Reworking a nanobody paratope against an archaeal DtxR-family repressor

The target is an iron (metal) dependent repressor of the DtxR family from Archaea, and the sequence shown may be only one domain of it. Repressors of this family bind DNA in response to metal ions. The site poses a mixed chemical problem. Its helices present small and greasy side chains (alanine, isoleucine, methionine), but lysines and glutamates are set among them, and an acidic patch and a loop carrying histidine and arginine lie close by. A binder has to bury grease without stranding charge, and to place its own charges opposite the right partners.

The binder is a nanobody, a single antibody domain that makes contact through three variable loops (CDR1 to CDR3) and part of its framework. Both chains are numbered sequentially from the first residue shown, not by an antibody scheme.

Target sequence: MITEVEGKYIMAIYEAQMNGIVGIGPKKMAEIMNVKRPTAYEVLNKLAGMGYLKKDMGKYTLTEEGMALARRVVRNHRIIETMLYRMGIEADRACTIASRIQVNIEDDVVELICNRLGNPKECPHGRPIPEGVDK

Starting nanobody: QVQLVESGGGLVRPGGSLRLSCAASGSTISNAVMGWYRQAPGKQRELVARILIDGSTKYADSVKGRFTISRDNAKNAVYLQMNSLKPEDTAVYYCNADEYGFGLLKYWGQGTQVTVSS

The predicted pose of the binder on its target:
């Protein structure tokens, strides 16, 4: 199981790929995460060692296994974010809270929440909610 | 670190038009998903329009066909053309930059007031 921080790294690389950006290197990741470069490098290499990332020309991209994980993490994030928003929590704060929960909630609980929300297709920021792979 | 400054708000009659501008500084927006959000009194801030890094756009249903988001990466700016304005469009409009589209590294402007009233 990956940590909250590792989930943020996976999500960042997923979003970059969805926006046509070919991988993220340690310098850029350190800027994104507001950490020192050695810290970002350590997390990226740990995720690569777990089989979720591959390193190519100094940048990290998702493997097939990493993409499956990323879609699940992002789905959890956007469903939780939507729930919090509809309960009256401001959209930016809902996003921050969702980032802390997204790897720490059971998938079946997330699916129940999604159903209670009416199976939304987008989050409050207009981003698509990835389809669940386990039905 | 990106700093965003909105301008172009004001008072306009129903059916009128306004063009909002968002000037970015401190970093280029070429690798950011840019957006316009709005917040009416007593309501949650809501998405109005979003423009992705590849230039594709997304709009709230309530503004489709009336509002157009655009970006000028050379000028480091984002715009919102608002046509056929209605009283329900009255809100503070905020520019948002989401660097690399991650949802984790977001920047907000201070907002510009748009008032649509007879």
């Amino acid at each position: 199981m990956i940590t909250e921080v590792e989930g943020k790294y996976i999500m960042a690389i997923y979003e970059a790929q969805m926006n046509g950006i070919v991988g993220i290197g340690p310098k850029k990741m350190a800027e994104i995460m507001n950490v020192k470069r050695p810290t970002a490098y350590e997390v990226l290499n740990k995720l690569a060692g777990m089989g979720y990332l591959k390193k190519d020309m100094g940048k990290y991209t998702l493997t097939e296994e990493g993409m499956a994980l990323a879609r699940r993490v992002v789905r959890n994030h956007r469903i939780i974010e939507t729930m919090l928003y509809r309960m009256g929590i401001e959209a930016d704060r809902a996003c921050t809270i969702a980032s802390r929960i997204q790897v720490n909630i059971e998938d079946d609980v997330v699916e129940l929440i999604c159903n209670r929300l009416g199976n939304p297709k987008e989050c409050p920021h207009g981003r698509p909610i990835p389809e669940g792979v386990d039905k | 670190q990106v700093q965003l400054v909105e301008s172009g708000g004001g008072l306009v009659r129903p059916g009128g038009s306004l063009r909002l501008s968002c000037a970015a500084s401190g970093s280029t927006i070429s690798n950011a998903v840019m957006g316009w959000y709005r917040q009416a009194p007593g309501k949650q801030r809501e998405l109005v329009a979003r423009i992705l890094i590849d230039g594709s756009t997304k709009y709230a249903d309530s503004v489709k066909g009336r509002f157009t988001i655009s970006r000028d990466n050379a000028k480091n700016a984002v715009y919102l053309q608002m046509n056929s304005l209605k009283p329900e469009d009255t809100a503070v409009y905020y520019c948002n930059a989401d660097e690399y589209g991650f949802g984790l590294l977001k920047y907000w402007g201070q907002g510009t007031q748009v008032t649509v009233s007879s």

The structures and the outcomes below are all computed, not measured: they are plausible predictions from a structural model that no experiment has verified.

At the start, CDR3 supplies much of the modelled interface. Tyr100 and Phe102 lie against the target's helices, Asp98 pairs with the target's Arg127, and Lys106 reaches His125. Framework residues Gln44 and Arg45 hydrogen-bond near the target's Tyr85. Each variant is compared with the incumbent, the best design so far.

1. The first substitution, Y100R, falls in the middle of CDR3. Predicted binding affinity following Y100R turns out lower. In the incumbent, Tyr100 packs against the target's Ile21, Lys28 and Ile32 and hydrogen-bonds to Lys28. With arginine the model settles on no trustworthy placement, so there are no new contacts to read. A likely reason is that arginine gives up the aromatic ring and brings positive charge towards Lys28. The incumbent stays.

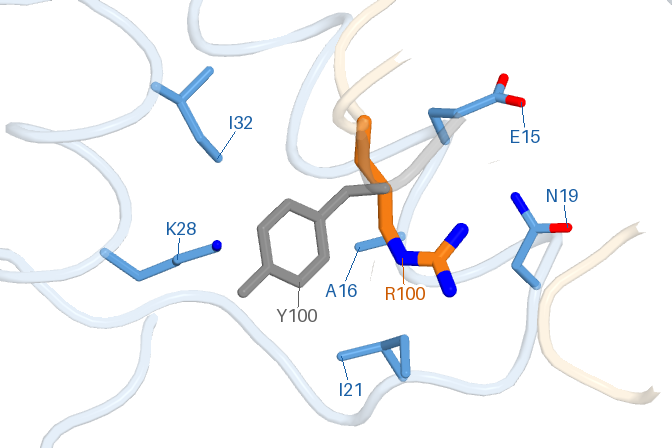
Close-up of Y100R, with the old side chain in gray, the new one in orange and the target's Glu15, Ala16, Asn19, Ile21, Lys28 and Ile32 in blue. Throughout, dashed lines are the polar contacts of just the one model drawn; a bond that most other predictions lack is treated as absent in the text.

2. A32Y places a large aromatic residue in CDR1. The modelled interaction between the target and the A32Y variant benefits. Neither Ala32 nor Tyr32 keeps a steady contact with the target. The changes appear in CDR3, where Tyr100 now also packs on the target's Ala16 and Leu104 on its Met33. The effect may therefore be indirect, though the contacts do not show how it arises. A32Y is carried forward in the new incumbent.

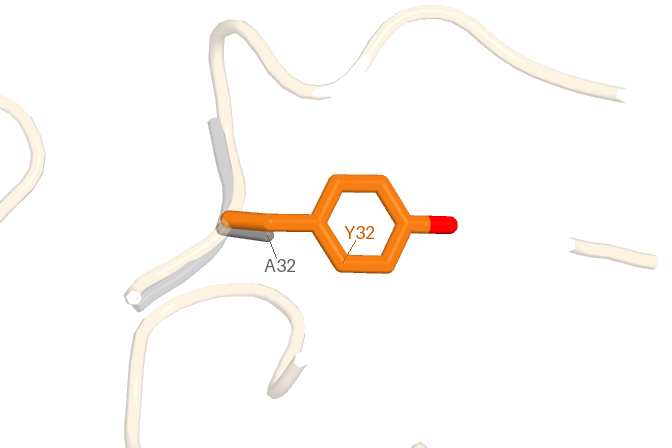
Close-up of A32Y, where no target residue is close enough to be drawn.

3. K106D reverses the charge of a residue near the end of CDR3. K106D in the binder: likely a far poorer binder than the incumbent. Lys106 forms a salt bridge with the target's Asp92 and a hydrogen bond with His125, although it also sits near the like-charged Arg127. No reliable placement emerges for the aspartate. Presumably the acid loses the salt bridge and is repelled by Asp92. The incumbent stays.

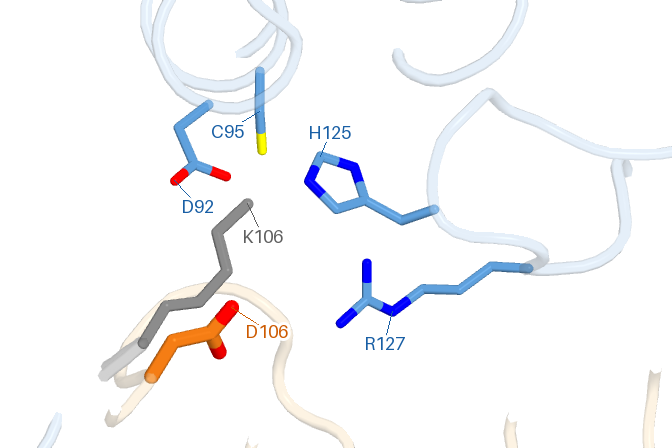
Close-up of K106D, with the target's Asp92, Cys95, His125 and Arg127.

4. L52F enlarges a greasy side chain in CDR2. Affinity following L52F is predicted to be lower. Leu52 has no steady target contact, and Phe52 only grazes the target's Asn19. Meanwhile Arg50 loses its packing on the target's Arg127, and Tyr100 loses its packing on Ala16 and Ile32. The bulkier ring may disturb its neighbours while earning little itself. The incumbent stays.

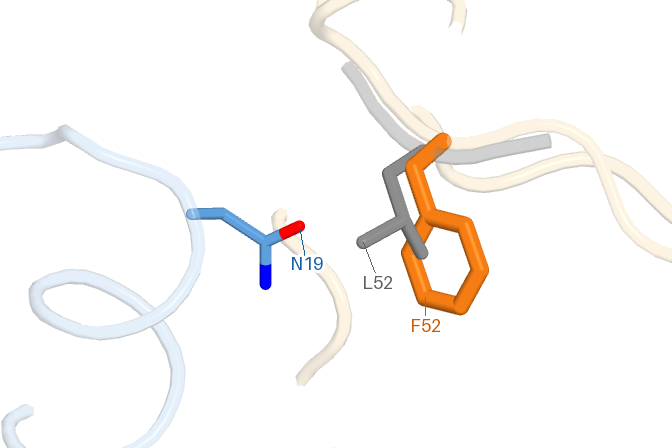
Close-up of L52F, with the target's Asn19.

5. Y100I returns to the centre of CDR3, this time with a greasy, non-aromatic side chain. The interaction between the target and the Y100I variant is expected to suffer. Tyr100 packs on the target's Ala16, Ile21, Lys28 and Ile32, and its backbone hydrogen-bonds to Asn19. The model finds no dependable position for isoleucine. Greasiness alone probably does not replace the aromatic ring here. The incumbent stays.

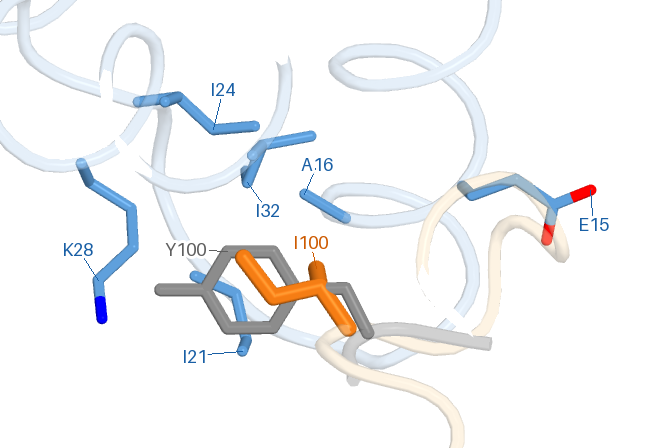
Close-up of Y100I, with the target's Glu15, Ala16, Ile21, Ile24, Lys28 and Ile32.

6. F102T exchanges a large aromatic CDR3 residue for a small polar one. F102T in the binder: likely a better binder than the incumbent. Phe102 packs on the target's Ala12, Glu15 and Ile32, whereas Thr102 keeps only Ala12. Nearby, Glu99 gains packing on Lys28 and Leu104 on Ala12, while Tyr100 loses Ile32 and Leu104 loses Met33. The smaller side chain may let the rest of the loop fit better, though the mixed contact changes do not settle the matter. F102T joins the incumbent.

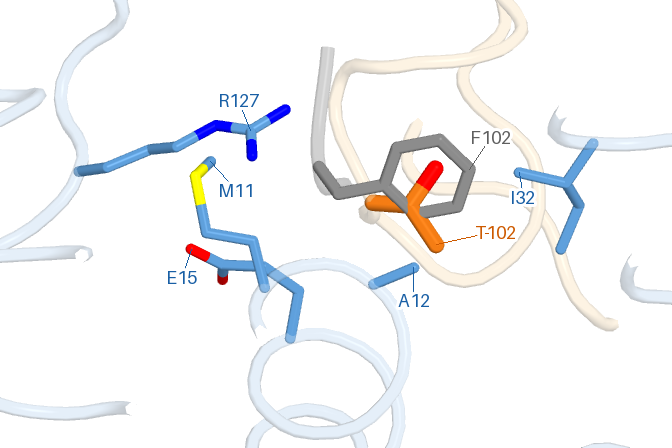
Close-up of F102T, with the target's Met11, Ala12, Glu15, Ile32 and Arg127.

7. E99L removes a negative charge from CDR3 and puts a greasy side chain in its place. Predicted affinity following E99L turns out higher. Glu99 packs on and forms a salt bridge with the target's Lys28, but lies near the like-charged Glu31. Leu99 packs on Ile32 instead, and Tyr100 regains its packing there. Greasy contact with Ile32, together with relief from Glu31, plausibly outweighs the lost salt bridge. E99L joins the incumbent.

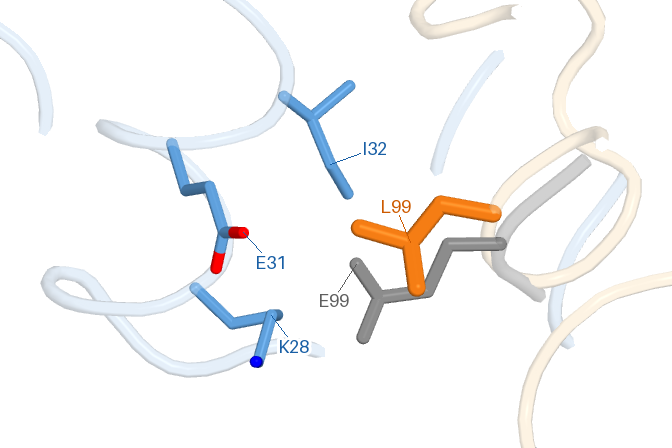
Close-up of E99L, with the target's Lys28, Glu31 and Ile32.

8. D54R reverses a charge in CDR2. The modelled interaction between the target and the D54R variant is essentially unaffected. Asp54 has no steady contact with the target, and Arg54 makes only a marginal one, with Gly20. The likely reason is that this side chain sits too far out for its charge to matter much. The incumbent stays.

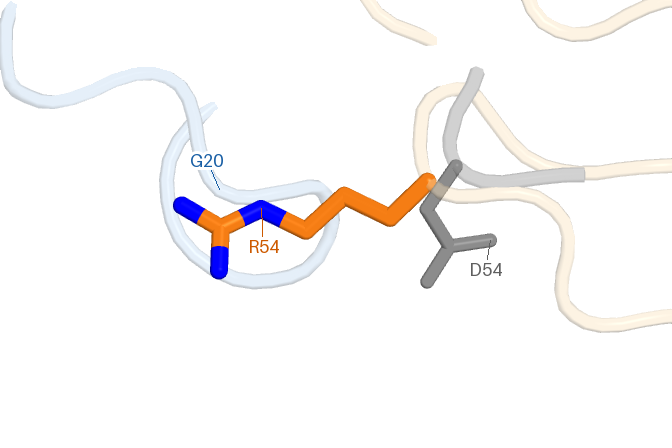
Close-up of D54R, with the target's Gly20.

9. T102Y brings an aromatic side chain back to position 102. T102Y in the binder: likely a far poorer binder than the incumbent. Thr102 packs on the target's Ala12, but the model cannot place Tyr102 with any confidence. Size is the probable obstacle, though without a reliable pose the contacts cannot confirm it. The incumbent stays.

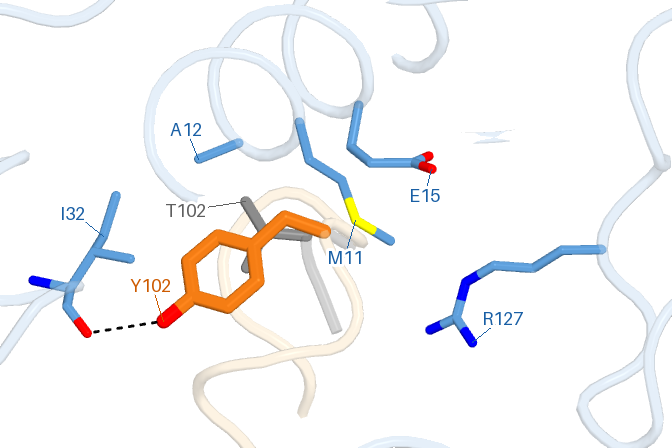
Close-up of T102Y, with the target's Met11, Ala12, Glu15, Ile32 and Arg127.

10. T102Q tries a longer polar side chain at the same position. Affinity following T102Q is predicted to be much lower. Gln102 touches more of the target than Thr102 does, adding Glu15 and Ile32 to Ala12. Elsewhere, though, the backbone hydrogen bond from Arg45 to Tyr85 disappears, as does the packing of Leu104 on Ala12. The extra length may cost more in its surroundings than it gains in contact. The incumbent stays.

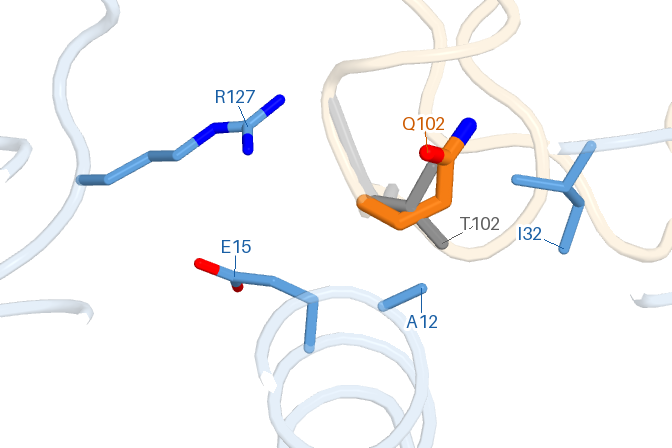
Close-up of T102Q, with the target's Ala12, Glu15, Ile32 and Arg127.

11. T102F restores the starting residue at 102, now with leucine at 99. The interaction between the target and the T102F variant is predicted to suffer badly. Phe102 packs broadly, on the target's Ala12, Glu15, Ala16, Ile24 and Ile32, and Leu99 gains Glu31. In exchange, Tyr100 loses Ala16 and Ile24, and Leu104 loses Met11. The large ring probably crowds neighbours that use the same surface. The incumbent stays.

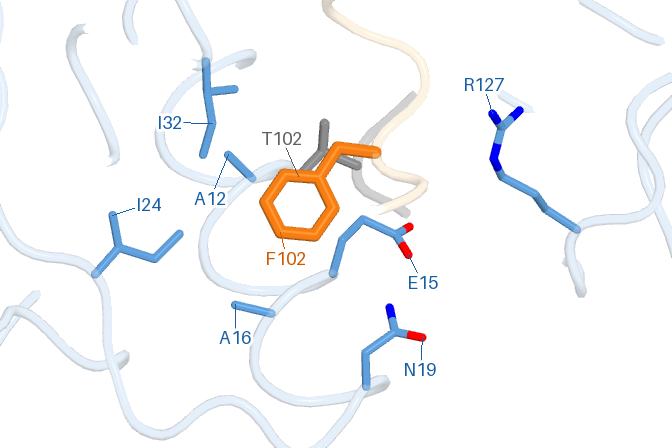
Close-up of T102F, with the target's Ala12, Glu15, Ala16, Asn19, Ile24, Ile32 and Arg127.

12. K106D is tested again, now in the changed CDR3. K106D in the binder: likely a poorer binder than the incumbent. Lys106 forms a salt bridge with the target's Asp92, while Asp106 makes no steady contact. Also lost are the hydrogen bonds of Tyr37 to His125 and of Arg50 to the His125 backbone, along with Gln44 packing on Gly88. As before, an acid facing Asp92 has the wrong charge. The incumbent stays.

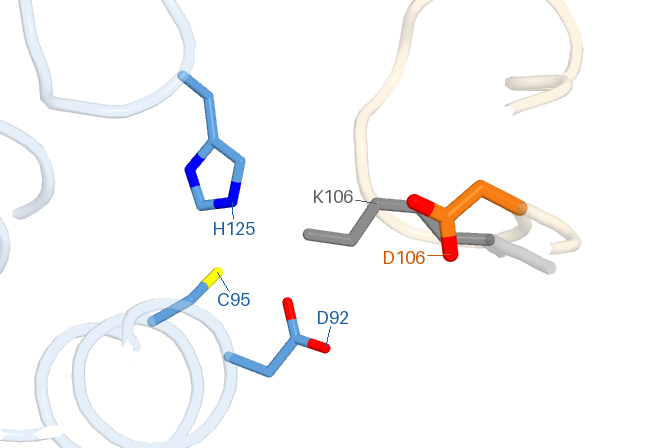
Close-up of K106D in the later design, with the target's Asp92, Cys95 and His125.

13. K106R keeps the positive charge at 106 but changes the group that carries it. Predicted affinity following K106R turns out about the same. Arg106 preserves the salt bridge with the target's Asp92 and adds packing on Cys95. Leu99 gains contact with Glu31, while Tyr100 loses Ile24. Retaining the charge is probably what keeps the two variants level. The incumbent, with lysine, stays.

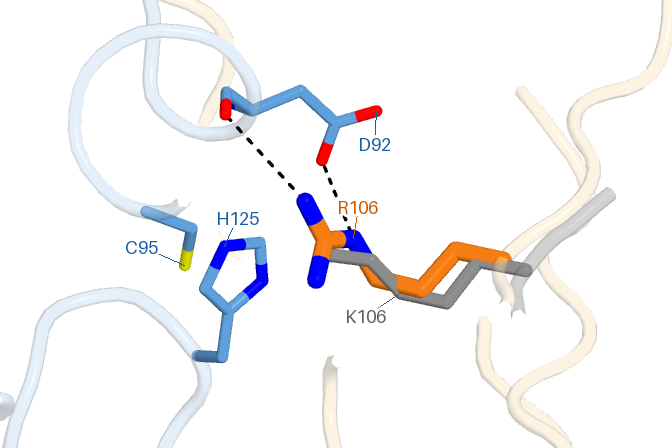
Close-up of K106R, with the target's Asp92, Cys95 and His125.

14. L105A trims a greasy CDR3 side chain to a methyl group. The interaction between the target and the L105A variant is predicted to benefit. Leu105 packs on the target's Glu31 and Ile32, and Ala105 retains only Ile32. Leu99 takes up packing on Glu31 and Thr102 on Ile32, while Tyr100 loses Ala16 and Ile24. A smaller residue may leave its neighbours more room on this helix. L105A joins the incumbent.

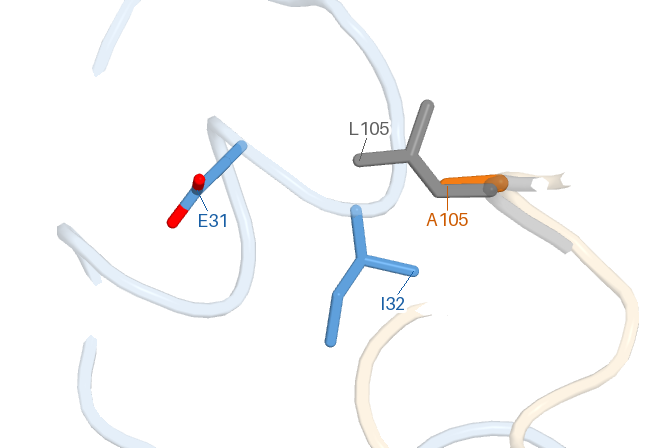
Close-up of L105A, with the target's Glu31 and Ile32.

15. L99F swaps one greasy side chain for a larger, aromatic one. L99F in the binder: likely a poorer binder than the incumbent. Leu99 packs on the target's Glu31 and Ile32; Phe99 keeps Ile32 but trades Glu31 for Lys28, and Thr102 loses Glu15. The added bulk may fit less well here, although the change in contacts is modest. The incumbent stays.

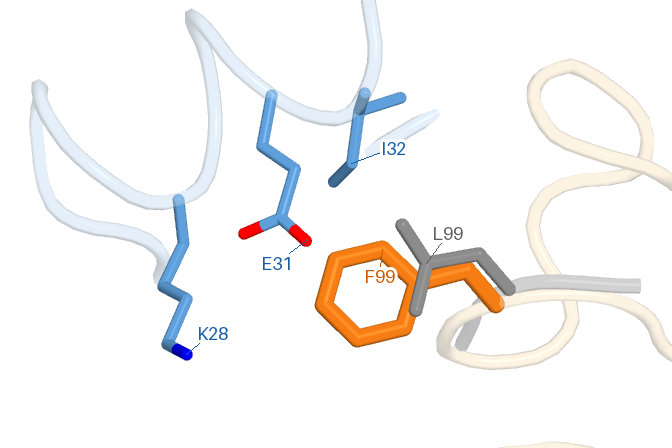
Close-up of L99F, with the target's Lys28, Glu31 and Ile32.

16. Y100T puts a small polar side chain at the centre of CDR3. Affinity following Y100T is predicted to be lower. Tyr100 packs on the target's Ile21, Lys28 and Ile32, but Thr100 reaches only Ile21. The backbone of Gly101 gains a hydrogen bond to Asn19, which evidently does not compensate in the model. Threonine is probably too small to cover the surface that the aromatic ring covers. The incumbent stays.

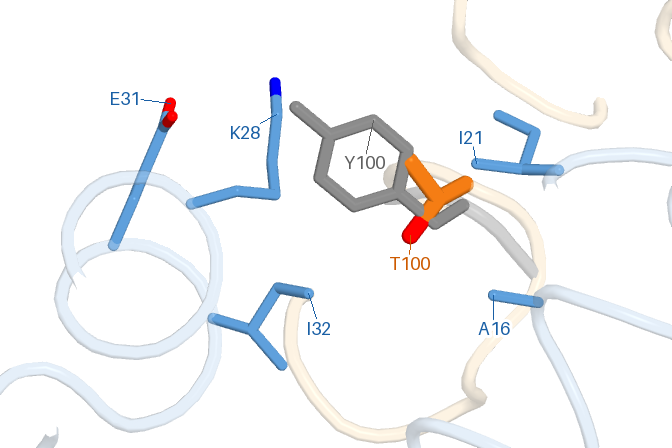
Close-up of Y100T, with the target's Ala16, Ile21, Lys28, Glu31 and Ile32.

17. Y100R is revisited in the much-altered loop. The interaction between the target and the Y100R variant is predicted to suffer severely. The tyrosine's packing on the target's Ile21, Lys28 and Ile32 is again replaced by a pose too uncertain to interpret. The earlier inference still fits: the ring is gone, and a positive charge approaches Lys28. The incumbent stays.

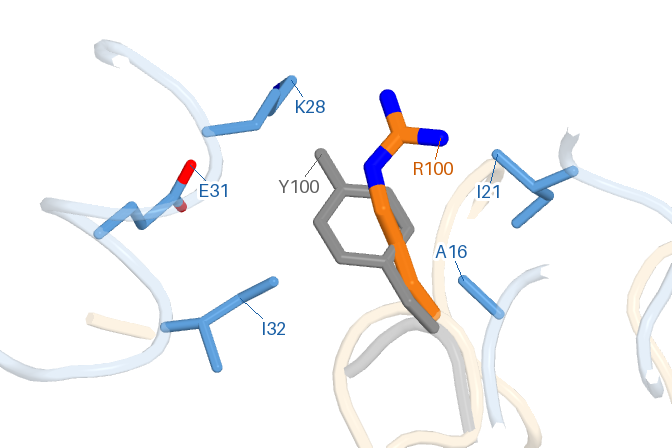
Close-up of Y100R in the later design, with the target's Ala16, Ile21, Lys28, Glu31 and Ile32.

The overall best design is therefore the A32Y/F102T/E99L/L105A variant, predicted to bind far better than the starting nanobody, with a confidently modelled interface.

Final nanobody: QVQLVESGGGLVRPGGSLRLSCAASGSTISNYVMGWYRQAPGKQRELVARILIDGSTKYADSVKGRFTISRDNAKNAVYLQMNSLKPEDTAVYYCNADLYGTGLAKYWGQGTQVTVSS

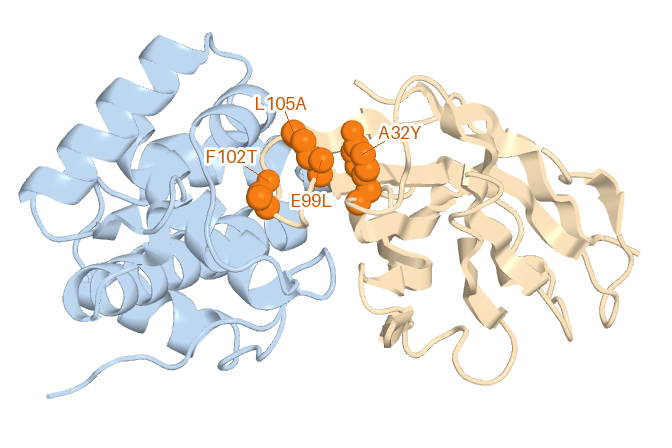
The whole final complex, with the target in pale blue, the binder in pale orange and the side chains that differ from the start as orange spheres.

What does this target want from a binder? The predictions favor an aromatic anchor at position 100, where tyrosine lies over the target's Ile21, Lys28 and Ile32; arginine, isoleucine and threonine all fare worse. Position 106 calls for a positive charge facing Asp92. Lysine and arginine are about equal there, and aspartate is worse in both designs tested.

Around the tyrosine, size needs restraint. Position 99 favors leucine, next to Ile32, over either glutamate or the bulkier phenylalanine. Position 102 favors threonine: phenylalanine, tyrosine and glutamine are all predicted to be far worse once leucine is at 99, even when they touch more of the target. Alanine is preferred to leucine at 105, on the strength of a single comparison. More contact at one residue is thus no guarantee of a better interface.

Away from this core, the lessons are thinner. Phenylalanine at 52 is best avoided, position 54 seems indifferent to charge, and tyrosine at 32 helps for reasons the contacts do not reveal. Asp98 facing the target's Arg127, Lys58 facing Glu122, and the hydrogen bonds of Gln44 and Arg45 around Tyr85 persist in the final model. They look worth keeping, but no substitution has tested them.